# Designing a minibinder against a Vibrio DUF7352 protein

The target was a DUF7352 domain-containing protein from Vibrio.

Target sequence: MQNEMRRIFKYKLEVVVNTQLTLPTNSEILSVGAQGKDIFLWALIGAGQETSIRTFAVLPTGASIPANVDCSFLGTVHLHECGEVYHVFEDVTPDFDVRYEPVI

Starting binder sequence: PSLFDYFLEKFLDAARELIRLAKKENLSPEEIERLGEKIQKELEEEAKKAGEIDQHIRFHANTFEKMIKLYIEKITQ

Computed backbone of the complex, before any changes:
């Protein structure tokens, strides 16, 4: 077999600082967008059975991202039904922590 | 820090503290949900009074709810 078929799947993203998806290893993120009041991510699925955990953030305008985080911007999504705008990134936060802890 | 950052951290800290208490006291999922709802409502009221916009408050609440839900899923597996 010199070539394998790869499929495109849709995954719902929650509007939170950290969402983890289990995806086939080497899956490629194609786009993000809205359908109704929900935000989705489309991925070209990697071949094979191995999986990896990938981390995403759905952030409203005004949210902060630490300058030292190596993250990938995936797109901006307009939720027309509520008039809200969100920006989707991969690898923004490694945990539930805000990357910069305020010193008060 | 911005108002957004300040309240996001407060919601995150509150979730961490509830999870810590839940582990220490071996709280049931139902007890955790009850406490989480109360804490969330108090924080939402505080954020609104401080001038946070509704979109940001909902974002903080979603993040808080997600953290609690993930912990409950972990202890019920």
């Amino acid at each position: 077999m010199q070539n394998e078929m790869r499929r495109i799947f849709k995954y719902k993203l929650e509007v939170v600082v950290n969402t983890q998806l289990t995806l086939p290893t080497n899956s490629e993120i194609l786009s993000v967008g809205a359908q109704g009041k929900d935000i989705f991510l489309w991925a070209l699925i990697g071949a094979g059975q191995e999986t990896s955990i990938r981390t995403f953030a759905v952030l409203p305008t005004g949210a902060s991202i630490p300058a030292n985080v190596d993250c990938s911007f995936l797109g901006t999504v307009h939720l027309h039904e509520c008039g809200e705008v969100y920006h989707v990134f991969e690898d923004v936060t490694p945990d539930f922590d805000v990357r910069y802890e305020p010193v008060i | 820090p911005s108002l957004f950052d300040y309240f996001l951290e407060k919601f995150l800290d509150a979730a961490r503290e509830l999870i810590r208490l839940a582990k220490k006291e071996n709280l049931s999922p139902e007890e955790i949900e009850r406490l989480g709802e109360k804490i969330q409502k108090e924080l939402e009221e505080e954020a609104k009074k401080a001038g946070e916009i509704d979109q940001h408050i909902r974002f903080h609440a979603n993040t808080f709810e997600k953290m609690i839900k993930l912990y409950i899923e972990k202890i019920t597996q």

Every structure here was computed, and every binding outcome was predicted from those models rather than measured.

## Binder helices 1 and 2

The first mutant carried E9Y in helix 1, where the binder's Glu9 had no lasting contact with the target. It ranked about level with the starting design, which remained the parent sequence. The tyrosine lay against target Asp95 and Phe96, but binder Gln55 lost its packing on target Pro60 and Tyr86, so gains and losses may have cancelled.

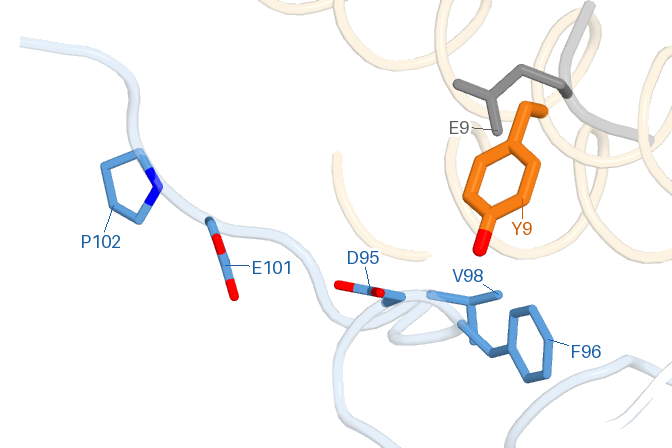
E9Y near target Asp95 and Phe96, with the old side chain in gray, the new one in orange and target residues in blue. These views use one predicted model apiece and draw its polar contacts as dashes; only those that persist from model to model count as bonds in the text.

Q40V replaced the binder's Gln40, a helix 2 residue that also made no steady target contact. Predicted affinity rose, and this mutant became the parent sequence. Val40 stayed clear of the target too, but the pose shifted: binder Leu8 settled against target Val17, Gln55 left target Pro60, and Asn62 lost its hydrogen bond to the backbone of target Val15. The benefit was presumably indirect, and the contacts did not reveal its cause.

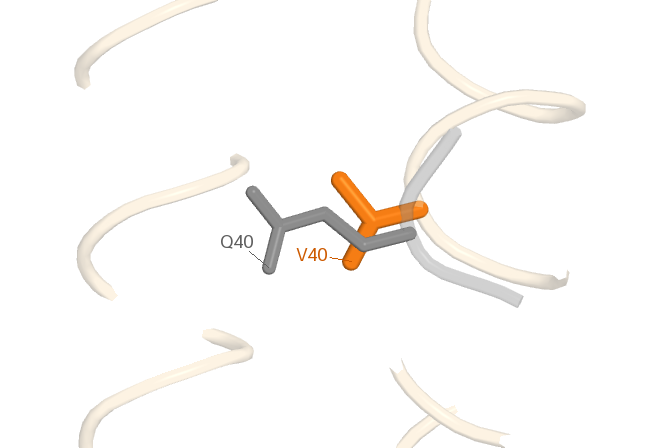
Q40V, with no target residue near enough to be drawn.

## The nonpolar patch around target Val17 and Pro60

F59H altered helix 3, where the binder's Phe59 rested on target Val15, Val16, Val17, Leu59 and Pro60. The mutant ranked far worse, and the binder could not be placed on the target with confidence. Histidine is aromatic but smaller and more polar than phenylalanine, so it probably made a poor cover for this hydrophobic surface.

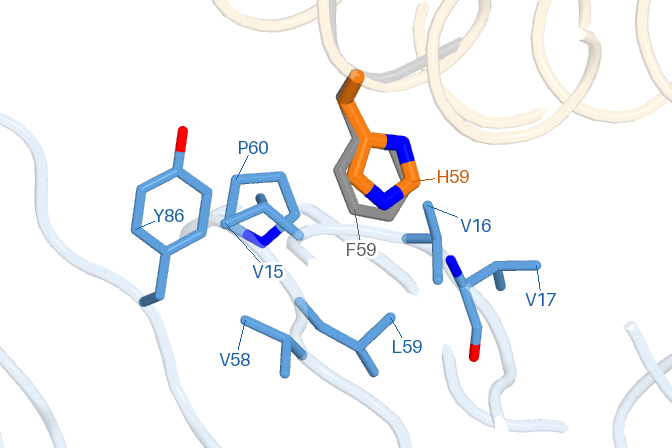
F59H laid onto the parent's pose, among target Val15, Val16, Val17, Leu59 and Pro60.

## The target's C-terminal tail

In the parent sequence, Arg16 of binder helix 1 formed a salt bridge with target Glu101. The substitution R16Y was predicted to diminish binding. Tyr16 only grazed target Arg99, and a neutral ring could not replace the charge pairing, which likely explained the loss.

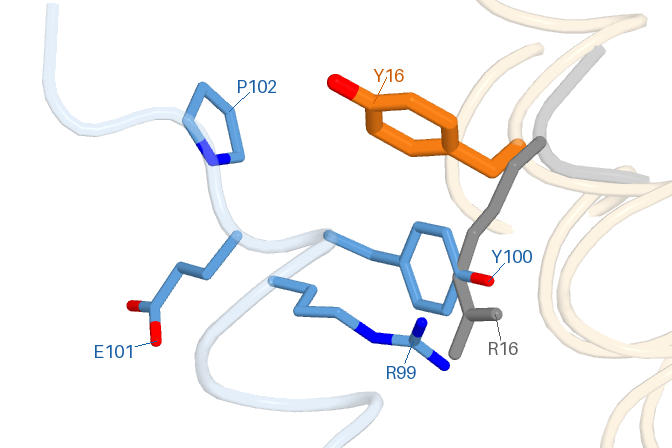
R16Y beside target Arg99 and Glu101.

L70A shortened the binder's Leu70, which packed from helix 3 against target Ile104. The modelled interface deteriorated. Ala70 had no steady contact, and binder Leu8 came away from target Val17. Hydrogen bonds appeared from binder Asn62 to the target's Val15 backbone and from binder Lys66 to target Thr19, but apparently did not make up for the missing hydrophobic packing.

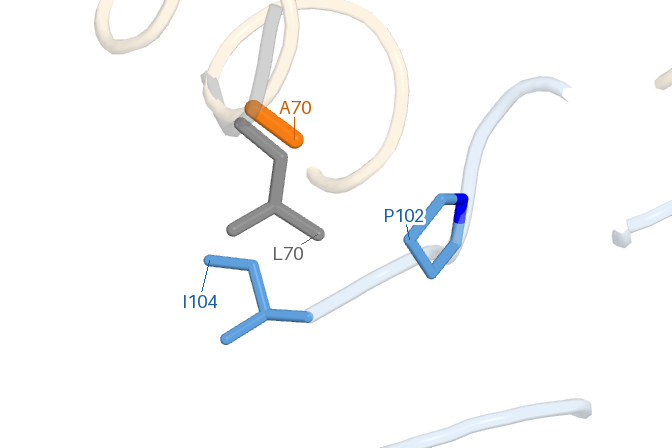
L70A near target Pro102 and Ile104.

## Target residues Glu14 to Thr19

The binder's Lys66, in helix 3, lay along target Glu14 and Val16 and formed a salt bridge with Glu14. With K66Y the design ranked better, and the substitution was carried forward alongside Q40V. Tyr66 kept the packing and also reached target Thr19, leaning on it and hydrogen bonding to it, while binder Phe59 picked up target Val58. A broad ring with a polar tip seemed to be worth more here than the salt bridge it replaced.

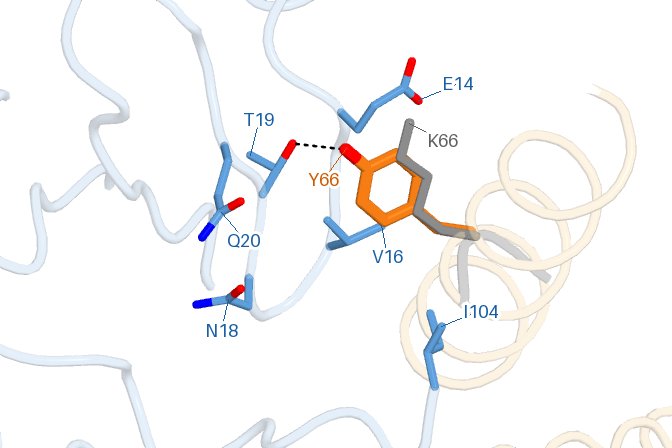
K66Y with target Glu14, Val16 and Thr19.

One turn back along the helix, the binder's Thr63 touched target Val17 and hydrogen bonded to its backbone. T63D was expected to hurt binding. Asp63 nevertheless kept both interactions and added packing on target Val16, and binder Asn62 regained its bond to the target's Val15 backbone. The likely cost was the charge, since a carboxylate pays heavily for shedding water next to nonpolar side chains.

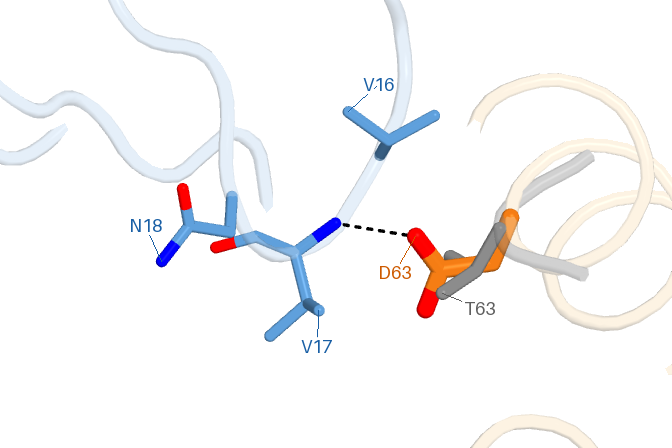
T63D against target Val16, Val17 and Asn18.

## The Glu84 region and the edges of the interface

Q55H changed the binder's Gln55, a helix 3 residue packed against target Glu84. Predicted affinity fell sharply. His55 still touched Glu84 and hydrogen bonded to target Tyr86, which binder Phe59 now contacted as well. However, Phe59 lost target Leu59, and binder His56 lost its bond to the backbone of target Thr61. The rigid ring may have pulled these neighbours out of position.

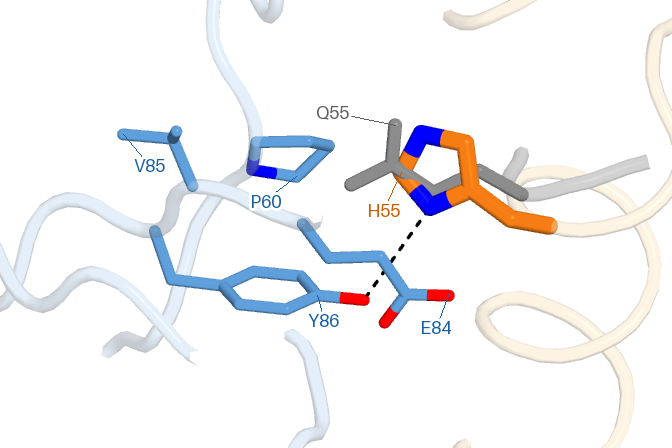
Q55H near target Glu84, Val85 and Tyr86.

Ile19, in binder helix 1, only brushed target Ile104. The I19K mutant ranked far below the parent sequence and gave no reliable pose. So faint a contact could hardly explain this. Isoleucine often packs between helices, and a charged lysine may have disturbed the binder's own fold.

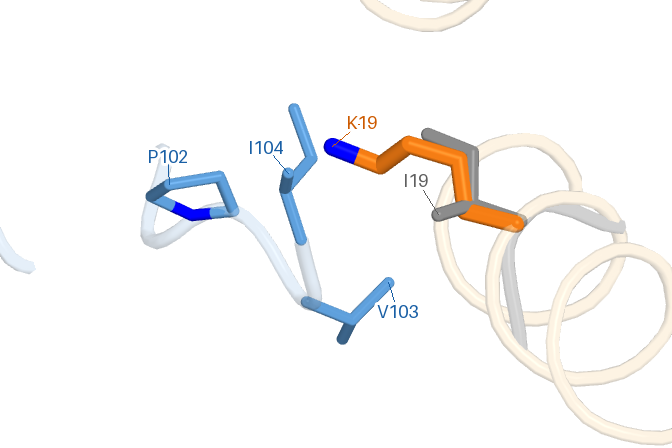
I19K laid onto the parent's pose, near target Pro102, Val103 and Ile104.

Q55N kept the amide of binder Gln55, the neighbour of target Glu84, but shortened the side chain by one carbon. The modelled interface deteriorated markedly. Like histidine, Asn55 touched Glu84 and bonded to target Tyr86. Binder His56 gained target Gly62, but farther along the helix Thr63 lost its packing on target Val17 and Tyr66 let go of target Thr19. The shorter reach may have changed how the whole helix sat.

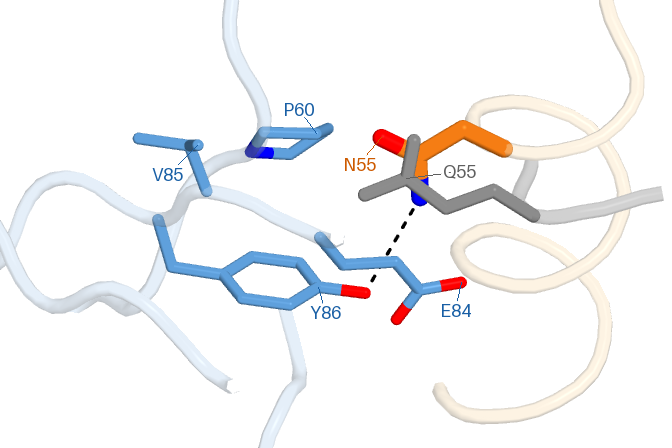
Q55N beside target Glu84 and Tyr86.

N62Y put a large ring in helix 3 where the binder's Asn62 made only glancing contact with target Val15 and Val16. It was predicted to diminish binding greatly. Tyr62 packed on Val15 and binder Gln55 bonded to the backbone of target Val85, while binder Phe59 lost target Val58. Crowding beside Phe59 was possible, though these modest changes did not account for so large a drop.

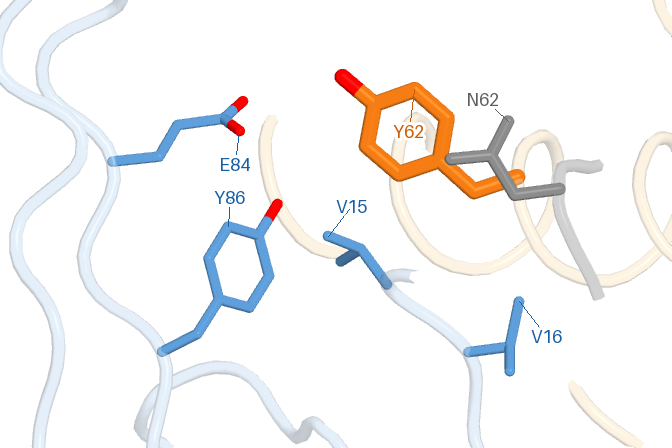
N62Y with target Val15, Val16, Glu84 and Tyr86.

The binder's Tyr71, late in helix 3, scarcely reached target Ile104. After Y71W, predicted affinity fell steeply. Trp71 made no more of Ile104 than tyrosine had. Binder Gln55 again bonded to the target's Val85 backbone, and binder Tyr66 lost its packing on target Thr19. The contacts left the size of the effect unexplained, although the bulkier ring may have fitted poorly within the binder.

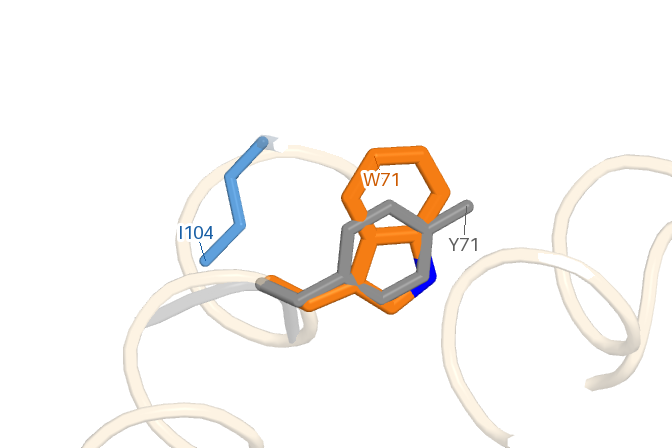
Y71W near target Ile104, with the parent binder laid onto the mutant's pose.

## The target-facing side of helix 3

T63N returned to binder Thr63, with its packing on target Val17 and its hydrogen bond to that residue's backbone. The modelled interface improved, and T63N joined Q40V and K66Y in the parent sequence. Asn63 kept the bond and packed on both Val16 and Val17 of the target. Elsewhere, binder Gln55 bonded to the target's Val85 backbone and binder Lys69 formed a salt bridge with target Glu14, while Phe59 lost target Val58.

Aspartate had made the same local contacts with nearly the same shape, yet had ranked worse than threonine. The comparison suggested that this site preferred a neutral amide, which can donate hydrogen bonds and costs less to bury.

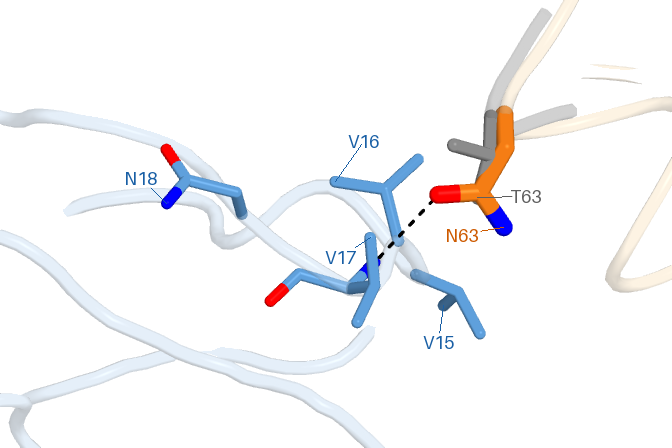
T63N against target Val16, Val17 and Asn18.

Binder Gln55 now both touched target Glu84 and bonded to the backbone of target Val85. Q55L was expected to hurt binding severely, and modelling found no dependable placement for the mutant. Leucine's side chain cannot hydrogen bond. Since the polar histidine and asparagine had also fared badly, the position seemed to need glutamine's length and flexibility together with its amide.

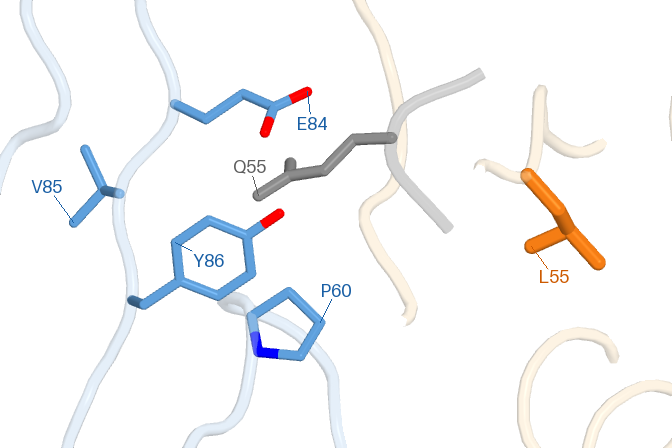
Q55L laid onto the parent's pose, near target Glu84, Val85 and Tyr86.

R58V removed the binder's Arg58, which formed a salt bridge with target Glu84. This mutant ranked worse. Val58 hardly reached the glutamate, and with no changes in contacts elsewhere, the lost charge pair was the simplest explanation.

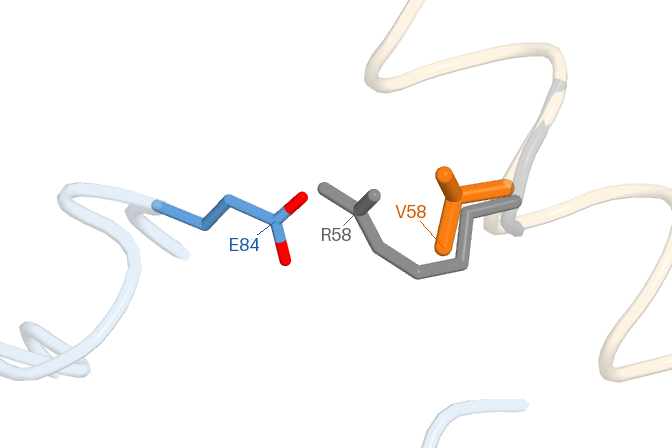
R58V opposite target Glu84.

N63Y enlarged binder Asn63, which sat on target Val16 and Val17 and bonded to the Val17 backbone. Predicted affinity fell a long way. Tyr63 touched both valines but lacked the hydrogen bond. In addition, binder Tyr66 lost hold of target Thr19, and binder Lys69 lost its salt bridge with target Glu14. The ring was probably too large for the gap and pushed the following turns of the helix away.

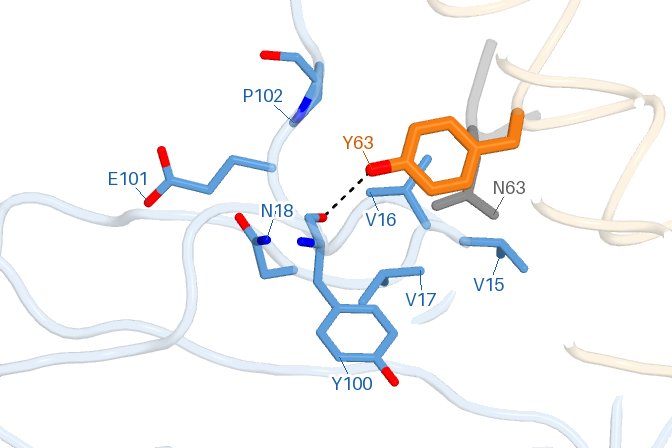
N63Y among target Val16, Val17, Asn18 and Tyr100.

Binder Tyr66 spanned target Glu14, Val16 and Thr19, with a hydrogen bond to the threonine. The Y66E mutant ranked far worse, and its position on the target was uncertain. Glutamate removed the ring and would have brought a negative charge close to Glu14, so repulsion probably compounded the loss of packing.

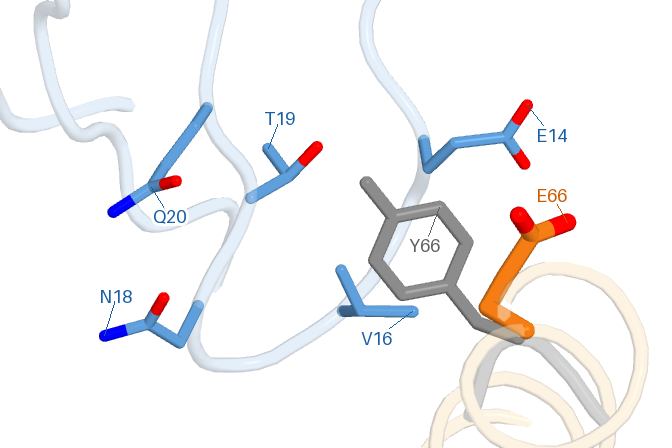
Y66E laid onto the parent's pose, near target Glu14, Val16 and Thr19.

F59I exchanged the ring of binder Phe59, which covered target Val15, Val16, Val17, Leu59 and Pro60, for a branched aliphatic group. The modelled interface deteriorated badly. Ile59 reached only target Pro60 and Tyr86. The hydrogen bond from binder His56 to target Thr61 disappeared, as did the salt bridge from binder Lys69 to target Glu14. Taken with F59H, this implied that the patch needed a side chain both nonpolar and broad.

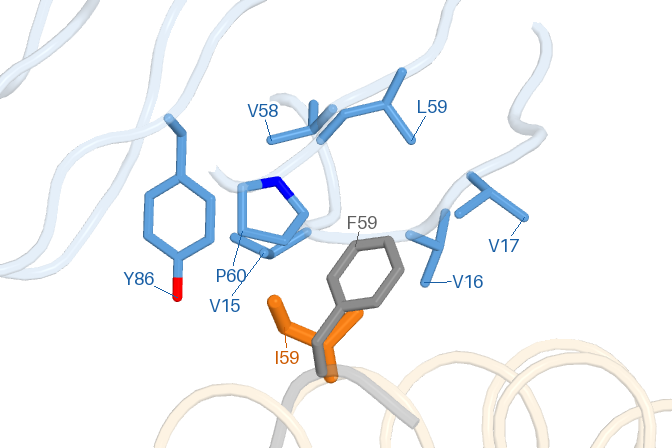
F59I with target Val15, Val16, Val17, Pro60 and Tyr86.

Y66T put a short hydroxyl-bearing side chain in place of binder Tyr66, which packed on target Glu14, Val16 and Thr19 and bonded to Thr19. It was predicted to diminish binding. Thr66 still touched Glu14 and Val16, and binder His56 gained target Gly62, but the contacts with Thr19 were gone. Threonine seemed too short to reach that far, although it avoided the charge clash suspected for glutamate.

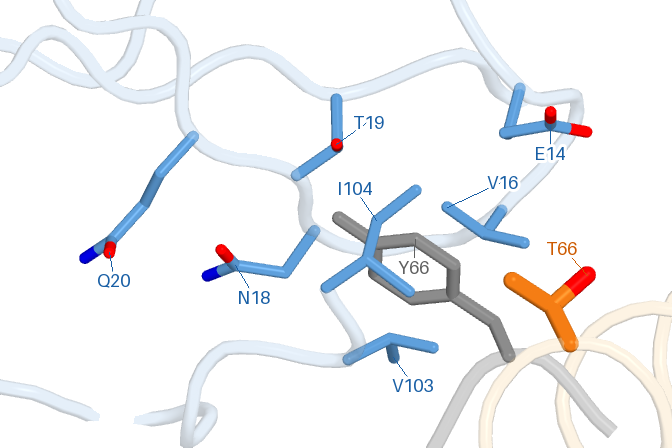
Y66T near target Glu14, Val16 and Thr19.

## What the predictions favored

The best design combined Q40V, K66Y and T63N. It ranked far better than the starting binder, and its interface was modelled with confidence.

Final binder sequence: PSLFDYFLEKFLDAARELIRLAKKENLSPEEIERLGEKIVKELEEEAKKAGEIDQHIRFHANNFEYMIKLYIEKITQ

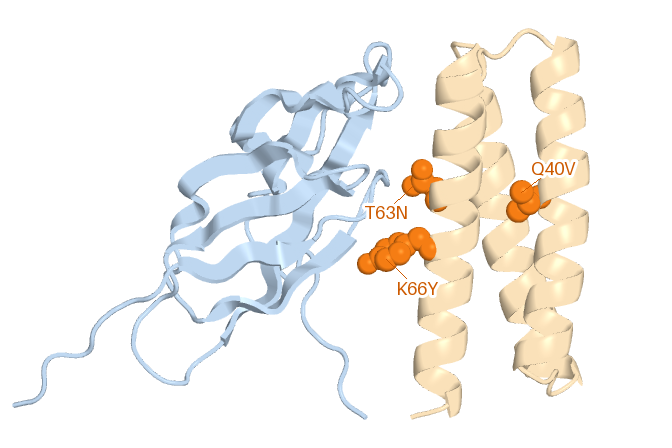
The final complex, with the target in pale blue, the binder in pale orange and the side chains changed from the start as orange spheres.

Binder helix 3 carried most of the predicted interface. The predictions favored a broad, nonpolar ring at position 59, with phenylalanine covering target Val15 to Val17, Leu59 and Pro60. At 63 they favored a small neutral side chain bonded to the target's Val17 backbone, asparagine being the best tried. At 66 they favored tyrosine, which reached from target Glu14 to Thr19.

Near target Glu84, the models preferred glutamine at binder position 55 and a positively charged arginine at 58. Binder His56 bonded to the target's Thr61 backbone, and Lys69 paired with target Glu14. From helix 1, Phe4 packed on target Pro60 and Ala63, Asp5 bonded to target Ser64, and Leu8 touched target Val17. These five supporting residues were never substituted, so their importance remained untested.

Away from the main contacts, the predictions favored valine at binder position 40 and the retention of Arg16, Ile19, Leu70 and Tyr71, although none held a steady target contact in the final model. They disfavored negative charge at 63 or 66, bulky rings at 62 or 63, a smaller or more polar side chain at 59, and every replacement tried for Gln55.